Interviewer: The target is a BON domain-containing protein from the Rhizobium/Agrobacterium group: MLGFPAFTGHDEPGRQGHSDAATRASVESALHAAADIEAGEITVSISGSYVILEGFVRRRADVERAIEIAEGVVGRGYVRGRLLRR

The starting binder is a nanobody: QVQLVESGGGLVQAGGSLRLSCAASGLTISTYILGWFRQAPGKEREFVAAILTNDITFYADSVKGRFTISRDNSKNTQYLQMNSLKPEDTAVYYCAARAVRLGPSGEFNVYWGQGTQVTVSS

Structure prediction before any mutation:
Amino acid sequence: MLGFPAFTGHDEPGRQGHSDAATRASVESALHAAADIEAGEITVSISGSYVILEGFVRRRADVERAIEIAEGVVGRGYVRGRLLRR
Amino acid sequence: QVQLVESGGGLVQAGGSLRLSCAASGLTISTYILGWFRQAPGKEREFVAAILTNDITFYADSVKGRFTISRDNSKNTQYLQMNSLKPEDTAVYYCAARAVRLGPSGEFNVYWGQGTQVTVSS
Repeated sequence: MLGFPAFTGHDEPGRQGHSDAATRASVESALHAAADIEAGEITVSISGSYVILEGFVRRRADVERAIEIAEGVVGRGYVRGRLLRR
Repeated sequence: QVQLVESGGGLVQAGGSLRLSCAASGLTISTYILGWFRQAPGKEREFVAAILTNDITFYADSVKGRFTISRDNSKNTQYLQMNSLKPEDTAVYYCAARAVRLGPSGEFNVYWGQGTQVTVSS
């Protein structure tokens, strides 16, 4: 039950880690598992080979941290941040 | 070809420590997400720990504070340091490595070791 979906890239039974859904699930899982950021207002989407982070964070350091976490999951240079502070 | 080989398992008394190793060949771990999973008899495989390519770590709640995942890229090996072991930690432990880049078919490649037994006696 308590798998690490970021590792396999899927969060639903029977779904393979293929395509945009696997990548999005992997990044979403890592962001929500990170204890040092609040990821509830971050939206993850895929555009081509890039992961796009949109939405809101409370602190500027959280913008950088969210990008760092996502890059740890999908590779350096494959993440675009479009996050705003409230 | 890619192989992950676990070692360091065995029998240990409750409260004791073990260090598991997972040596990789056929891939370079510095560009992989690495992890440990475990499976007790009659249960599904469950997540234990992961370390991202940039050394950010994640742990299952049941092991947080007791287990530490790490890696040594120069030895192409990842480790799981297990302290304050409890009988409920008894399981076969598997290491895993996931590519961060999608393969040609649009899937992430995941490689698994064959597992090492850890038994914690009361």

Where do they meet?

Designer: With each chain numbered sequentially, the nanobody's framework and CDR loops gather around the target's N-terminal Phe4 and Phe7. CDR2 and CDR3 also reach helical stretches of the target, from Ser19 to Ala33 and from Arg65 to Val74. However plausible they seem, all these structures and binding effects are computed, not measured.

Interviewer: Would mutating the nanobody's leucine 52 to phenylalanine give me a better binder?

Designer: No, a far worse one is predicted. Leu52, in CDR2, rests against the target's Gly72 and Val73, whereas the mutant has no reliable docked structure. Glycine lets a neighbor come very close to the helix, so there may be no room for a rigid ring.

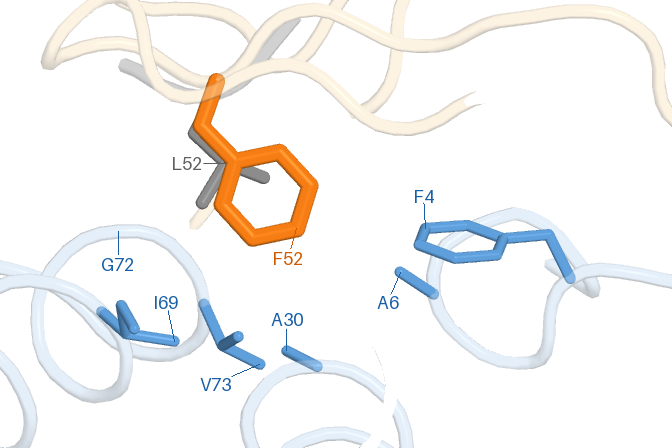
Leucine 52 to phenylalanine near target Gly72 and Val73, with the old side chain gray, the new one orange and target residues blue. In every panel, a dashed line is a polar contact in that particular model; the text goes by what most predictions agree on, which may be fewer bonds.

Interviewer: Does arginine 98 to tryptophan bind less or more avidly than the parent sequence?

Designer: Less avidly, by prediction. Arg98, in CDR3, lies against target Phe7 and hydrogen-bonds to Ser26 and the backbone of Ala6 and Val73. Tryptophan makes none of those bonds and leans on target Phe4 and Pro5 as the binder shifts. Arginine's spread of donors seems to tie separate parts of the target together.

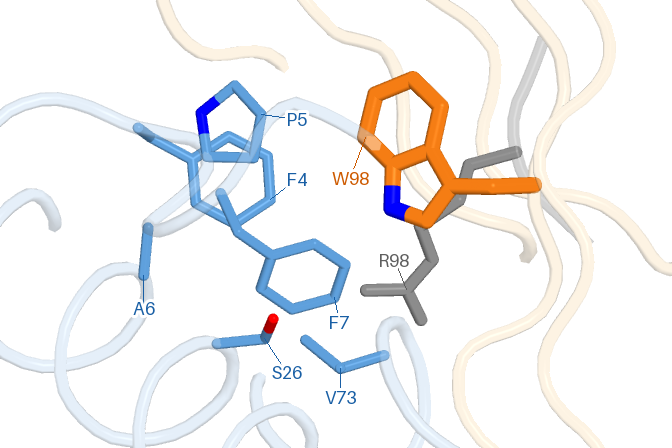
Arginine 98 to tryptophan, with target Phe4, Pro5, Ala6, Phe7, Ser26 and Val73.

Interviewer: Isoleucine 33 to leucine: keep or toss?

Designer: Keep; predicted binding improves, and this mutant becomes the parent sequence. Both side chains at this CDR1 position touch target Phe7 and Val73, so the contacts don't explain the gain. Leucine branches farther from the backbone and may fit between those hydrophobic groups more comfortably.

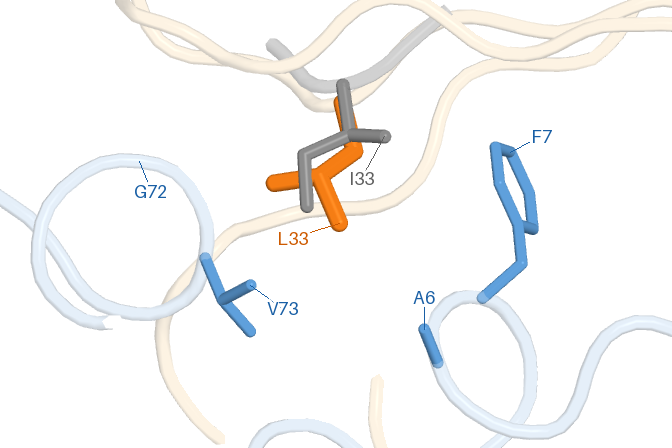
Isoleucine 33 to leucine, with target Phe7 and Val73.

Interviewer: Does asparagine 54 to tyrosine, together with phenylalanine 108 to leucine, raise, lower or preserve binding?

Designer: It lowers predicted binding sharply. In the parent sequence, CDR2's Asn54 hydrogen-bonds to the backbone of target Glu68, and CDR3's Phe108 sits on target Ala22 and Thr23. The mutant yields no trustworthy complex. It swaps a small polar group for a ring and removes a ring elsewhere, and either could be responsible.

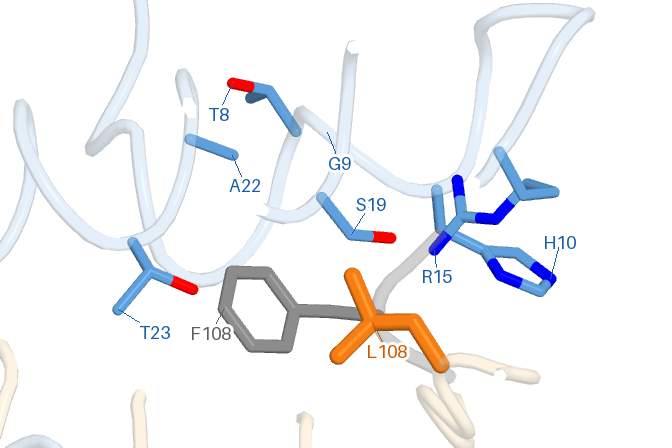
Phenylalanine 108 to leucine, with target Ser19, Ala22 and Thr23.

Interviewer: Would ordering leucine 102 to phenylalanine get me a better binder?

Designer: No, the prediction is a worse one. Leu102, in CDR3, touches target Ser19. Phenylalanine instead meets target Ser49, Val74 and Tyr78, and the binder moves. Its Arg101 gains a salt bridge to target Asp20, but Arg98 loses its bond to the target's Val73 backbone. The new contacts apparently don't repay the rearrangement.

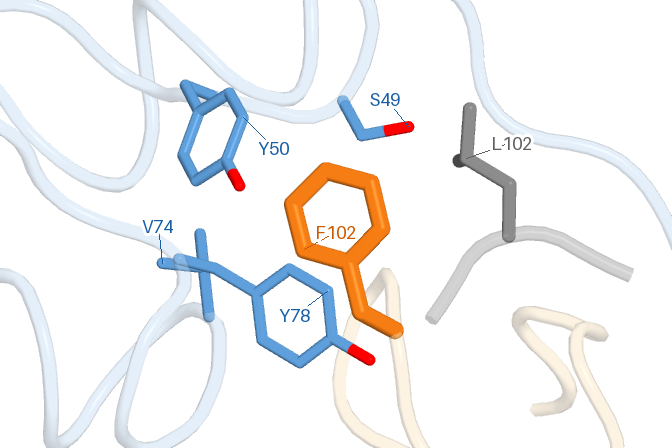
Leucine 102 to phenylalanine, with the old binder laid onto the new pose near target Ser49, Val74 and Tyr78.

Interviewer: Is the mutant with phenylalanine 58 to tyrosine and valine 110 to isoleucine less or more avid?

Designer: More avid in the prediction, so both mutations join the parent sequence. Tyr58, in CDR2, keeps the ring's contacts with target Phe4, Ala30, Ala33 and Ala34 and adds a hydrogen bond to Ala30's backbone. In CDR3, Val110 only grazes target Phe7, while the longer isoleucine settles against Phe7 and Thr8. Either mutation could supply the gain.

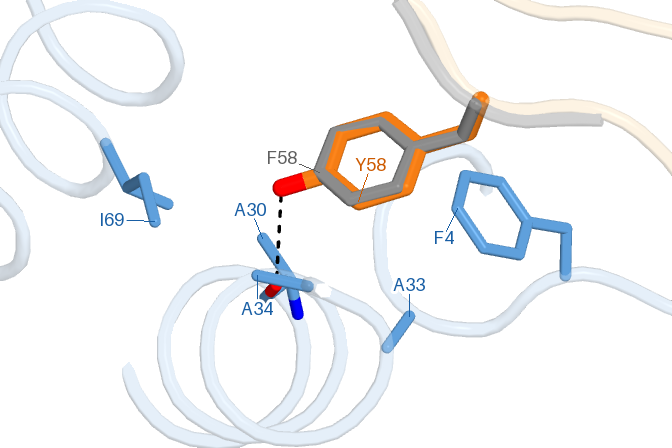
Phenylalanine 58 to tyrosine, with target Phe4, Ala30, Ala33 and Ala34.

Interviewer: Keep or toss valine 100 to proline?

Designer: Keep; modelled binding improves, and Pro100 enters the parent sequence. Both residues touch target Val74, so the visible changes lie elsewhere. The binder's Arg101 now also meets Val74, and its Thr53 rests on target Gly72 and bonds to Glu71's backbone. Proline restricts its own backbone, which may hold CDR3 in a shape that seats the neighboring loop better.

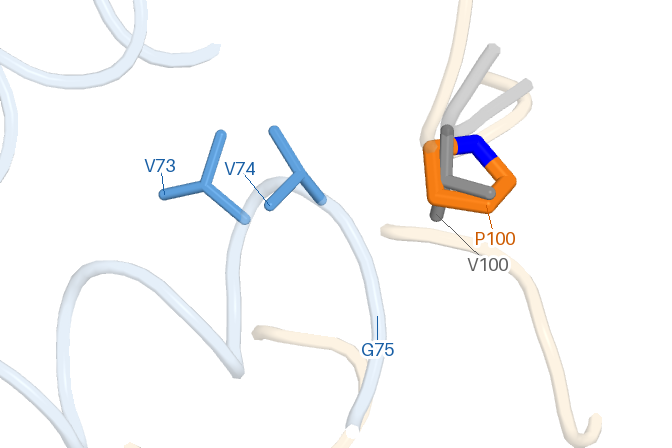
Valine 100 to proline, with target Val73, Val74 and Gly75.

Interviewer: What does leucine 33 to isoleucine do to binding now?

Designer: It lowers it greatly, by prediction. Target Phe7 and Val73 remain the partners, although the binder's Asn54 leaves target Gly72 and its Glu44 gains a bond to target Met1. Those small changes hardly explain the drop, but leucine is now favored in both backgrounds, which suggests that the branching matters.

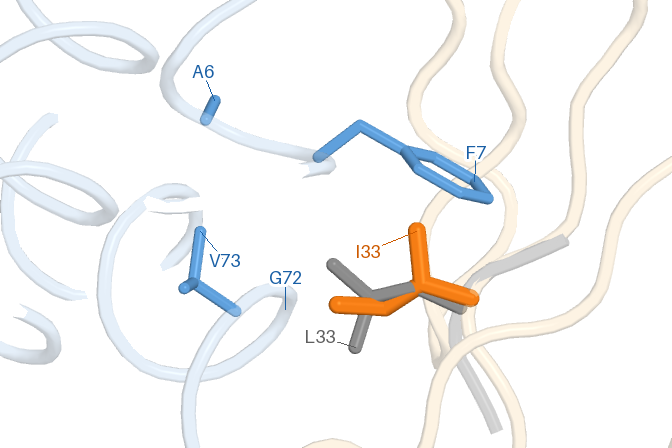
Leucine 33 to isoleucine, with target Phe7 and Val73.

Interviewer: Would phenylalanine 108 to leucine, on its own, give me a better binder?

Designer: No, a much worse one is expected. In this parent sequence, Phe108 spans target Thr8, Gly9, Ala22 and Ser26, bridging the N-terminal segment and a helix. Leucine merely brushes target Gly9 and His10, so hydrophobicity without the ring's breadth seems insufficient. This mutation may account for the earlier double mutant's result, leaving the effect of Tyr54 unknown.

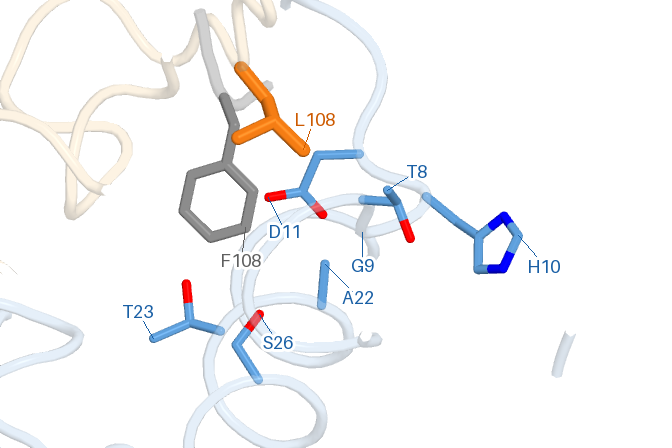
Phenylalanine 108 to leucine, with target Thr8, Gly9, His10, Ala22 and Ser26.

Interviewer: Does tyrosine 58 to aspartate bind less or more avidly?

Designer: Far less avidly, according to the prediction. Tyr58 covers target Phe4, Ala30 and Ala33 and bonds to Ala30's backbone; with aspartate, no convincing binding arrangement emerges. A short, charged side chain probably leaves this nonpolar patch uncovered and is costly to bury.

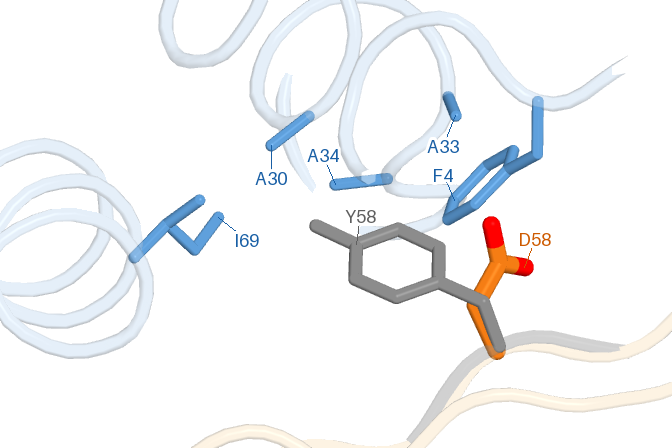
Tyrosine 58 to aspartate, with the mutant laid onto the earlier design's pose near target Phe4, Ala30 and Ala33.

Interviewer: Arginine 98 to histidine: keep or toss?

Designer: Toss; computed binding is far worse. Arg98 here bonds to target Ser26 and the backbone of Ala6, Phe7 and Val73. Histidine touches Ala6 and Phe7 without any of those bonds, and the binder shifts. Like tryptophan, it can donate a hydrogen bond but apparently cannot match arginine's reach and geometry.

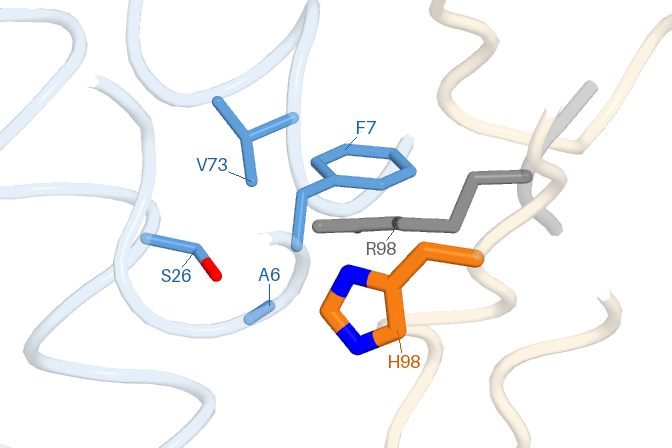
Arginine 98 to histidine, with target Ala6, Phe7, Ser26 and Val73.

Interviewer: Does proline 100 to arginine raise, lower or preserve binding?

Designer: It is predicted to lower it. Arginine keeps the contact with target Val74 and adds Gly75. However, the binder's Thr53 loses its bond to target Glu71 and its packing on Gly72, and Arg98 releases the target's Val73 backbone. That fits the idea that proline helps position other residues.

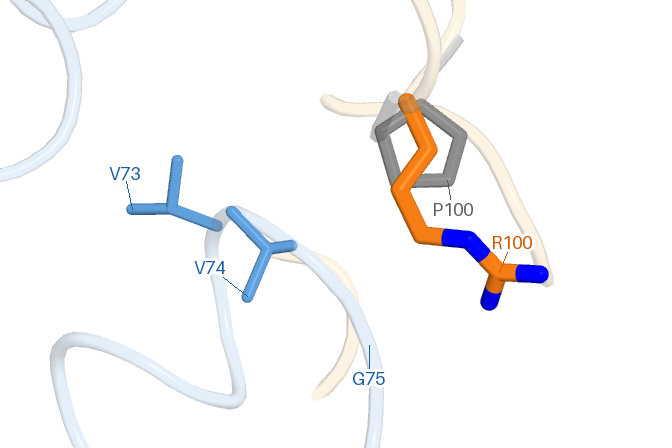
Proline 100 to arginine, with target Val73, Val74 and Gly75.

Interviewer: Would I get a better binder from glycine 106 to tyrosine plus phenylalanine 108 to asparagine?

Designer: No, the modelled binder is far worse. Gly106, in CDR3, only skims target Ser19, while Phe108 forms its bridge. Neither replacement holds a lasting contact, and the shifted binder loses its framework's grip on target Leu2. Losing the ring is a likely cause, given the leucine result, but Tyr106 may contribute.

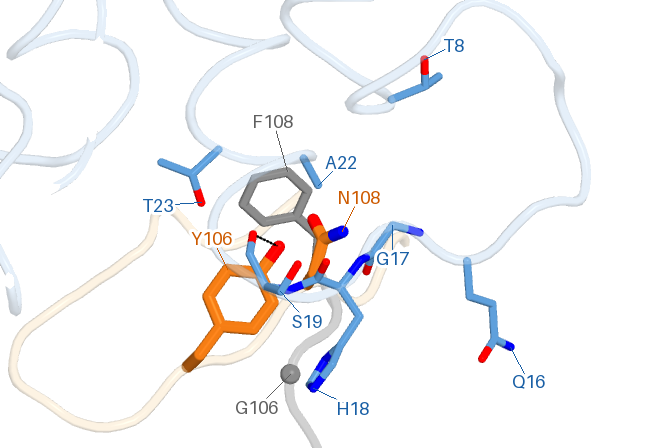
Glycine 106 to tyrosine and phenylalanine 108 to asparagine, with target Thr8, Ser19, Ala22 and Thr23.

Interviewer: How avidly does tyrosine 58 to phenylalanine bind when paired with proline 100 to valine?

Designer: Less avidly than the parent sequence, by prediction. Phe58 still covers the target's Phe4 patch but cannot bond to Ala30. Val100 still touches target Val74, but the binder's Thr53 loses the contacts that arrived with proline. Valine has already fared worse than proline, so this doesn't establish what tyrosine's hydroxyl is worth.

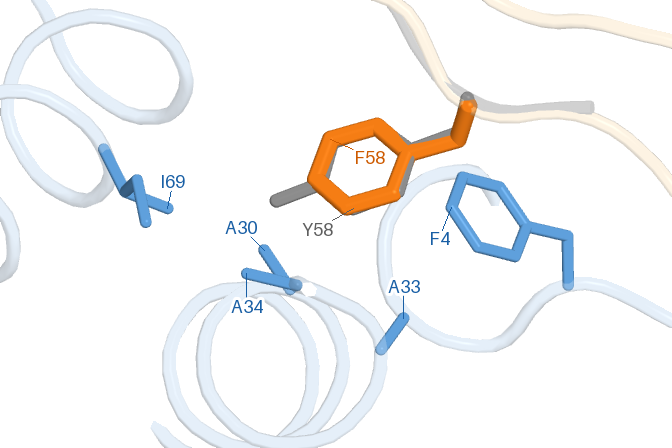
Tyrosine 58 to phenylalanine, with target Phe4, Ala30, Ala33 and Ala34.

Interviewer: And tyrosine 58 to valine, keep or toss?

Designer: Toss; predicted binding falls steeply. Valine retains target Phe4 but loses Ala30, Ala33 and the backbone hydrogen bond. Since it is uncharged, aspartate's problem probably goes beyond charge: this position seems to need a ring long enough to reach the target's helix.

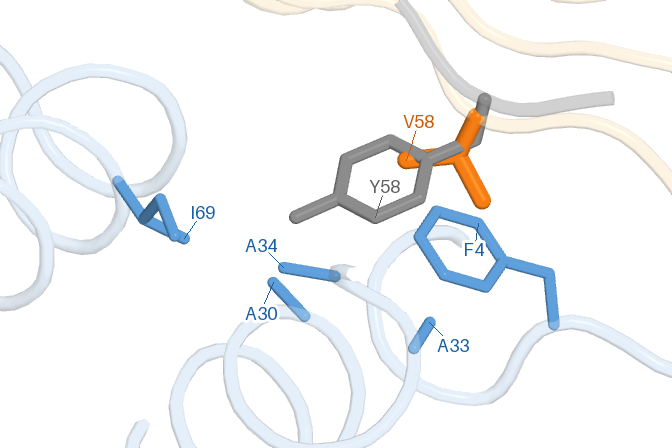
Tyrosine 58 to valine, with target Phe4, Ala30 and Ala33.

Interviewer: Which way does phenylalanine 108 to serine move binding?

Designer: Far down, in the prediction. The ring's contacts with target Thr8, Gly9, Ala22 and Ser26 vanish, and serine finds no stable partner. The binder shifts, and its Arg98 and Arg101 lose their backbone bonds to target Val73 and Val74, respectively. The ring appears to steady CDR3 well beyond its own patch.

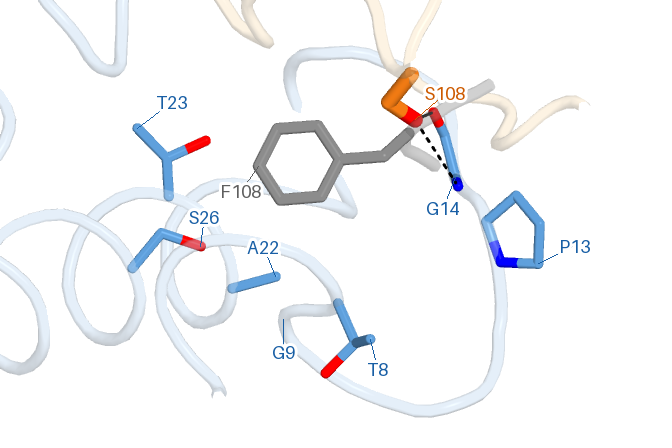
Phenylalanine 108 to serine, with target Thr8, Gly9, Ala22 and Ser26.

Interviewer: Would ordering proline 100 to alanine with isoleucine 110 to valine give me a better binder?

Designer: No, a worse one is predicted. Ala100 still touches target Val74, but the binder's Arg101 stops packing there and Thr53 again loses its bond to target Glu71. At position 110, a faint contact with target Phe7 and Thr8 shrinks to Phe7 alone. Losing proline's rigidity is a plausible cause, though the two mutations can't be separated.

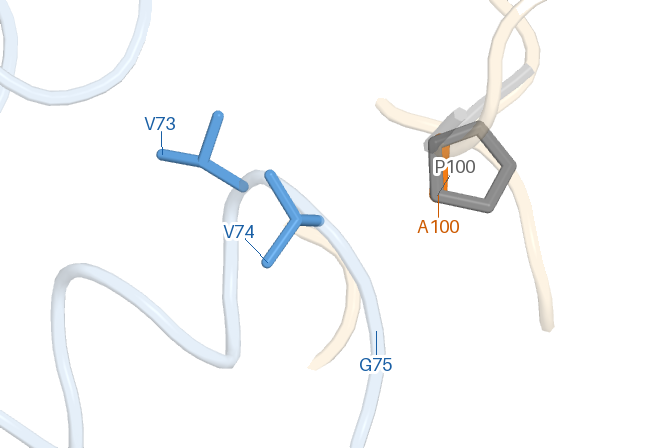
Proline 100 to alanine, with target Val73, Val74 and Gly75.

Interviewer: Which design comes out best overall?

Designer: The one carrying isoleucine 33 to leucine, phenylalanine 58 to tyrosine, valine 100 to proline and valine 110 to isoleucine. It is predicted to bind far better than the start, with a confidently modelled interface: QVQLVESGGGLVQAGGSLRLSCAASGLTISTYLLGWFRQAPGKEREFVAAILTNDITYYADSVKGRFTISRDNSKNTQYLQMNSLKPEDTAVYYCAARAPRLGPSGEFNIYWGQGTQVTVSS

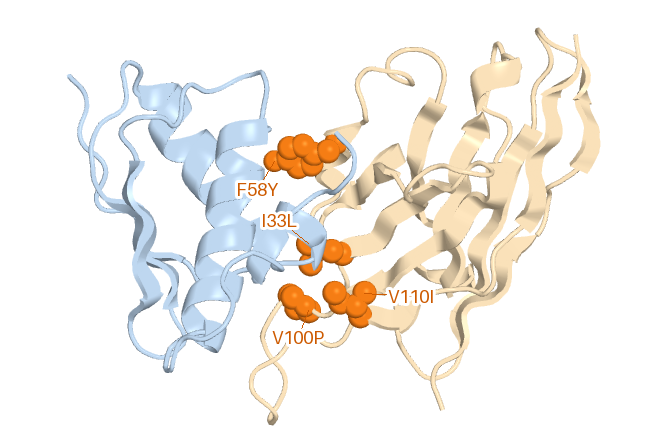
The whole final complex, with the target pale blue, the binder pale orange and side chains that differ from the start as orange spheres.

Interviewer: What does this target want from a binder?

Designer: The predictions favor a hydrophobic cradle for the target's Phe4 and Phe7, supported by hydrogen bonds to its backbone. On the binder, that means leucine at 33 against target Phe7 and Val73, an aromatic ring at 58 reaching from Phe4 to Ala30 and Ala33, and phenylalanine at 108 bridging the N-terminal segment and a helix. Arginine at 98 links separate stretches of the target, and proline at 100 seems to organize the contacts around Glu71 to Val74. Tyr58's hydroxyl and Ile110 belong to the best design, but their separate contributions are unresolved.

The same predictions argue against phenylalanine at binder positions 52 and 102, isoleucine at 33, small or nonaromatic side chains at 58 and 108, and giving up Arg98 or Pro100. Added bulk or a new contact seems to offer little if it unsettles the existing fit.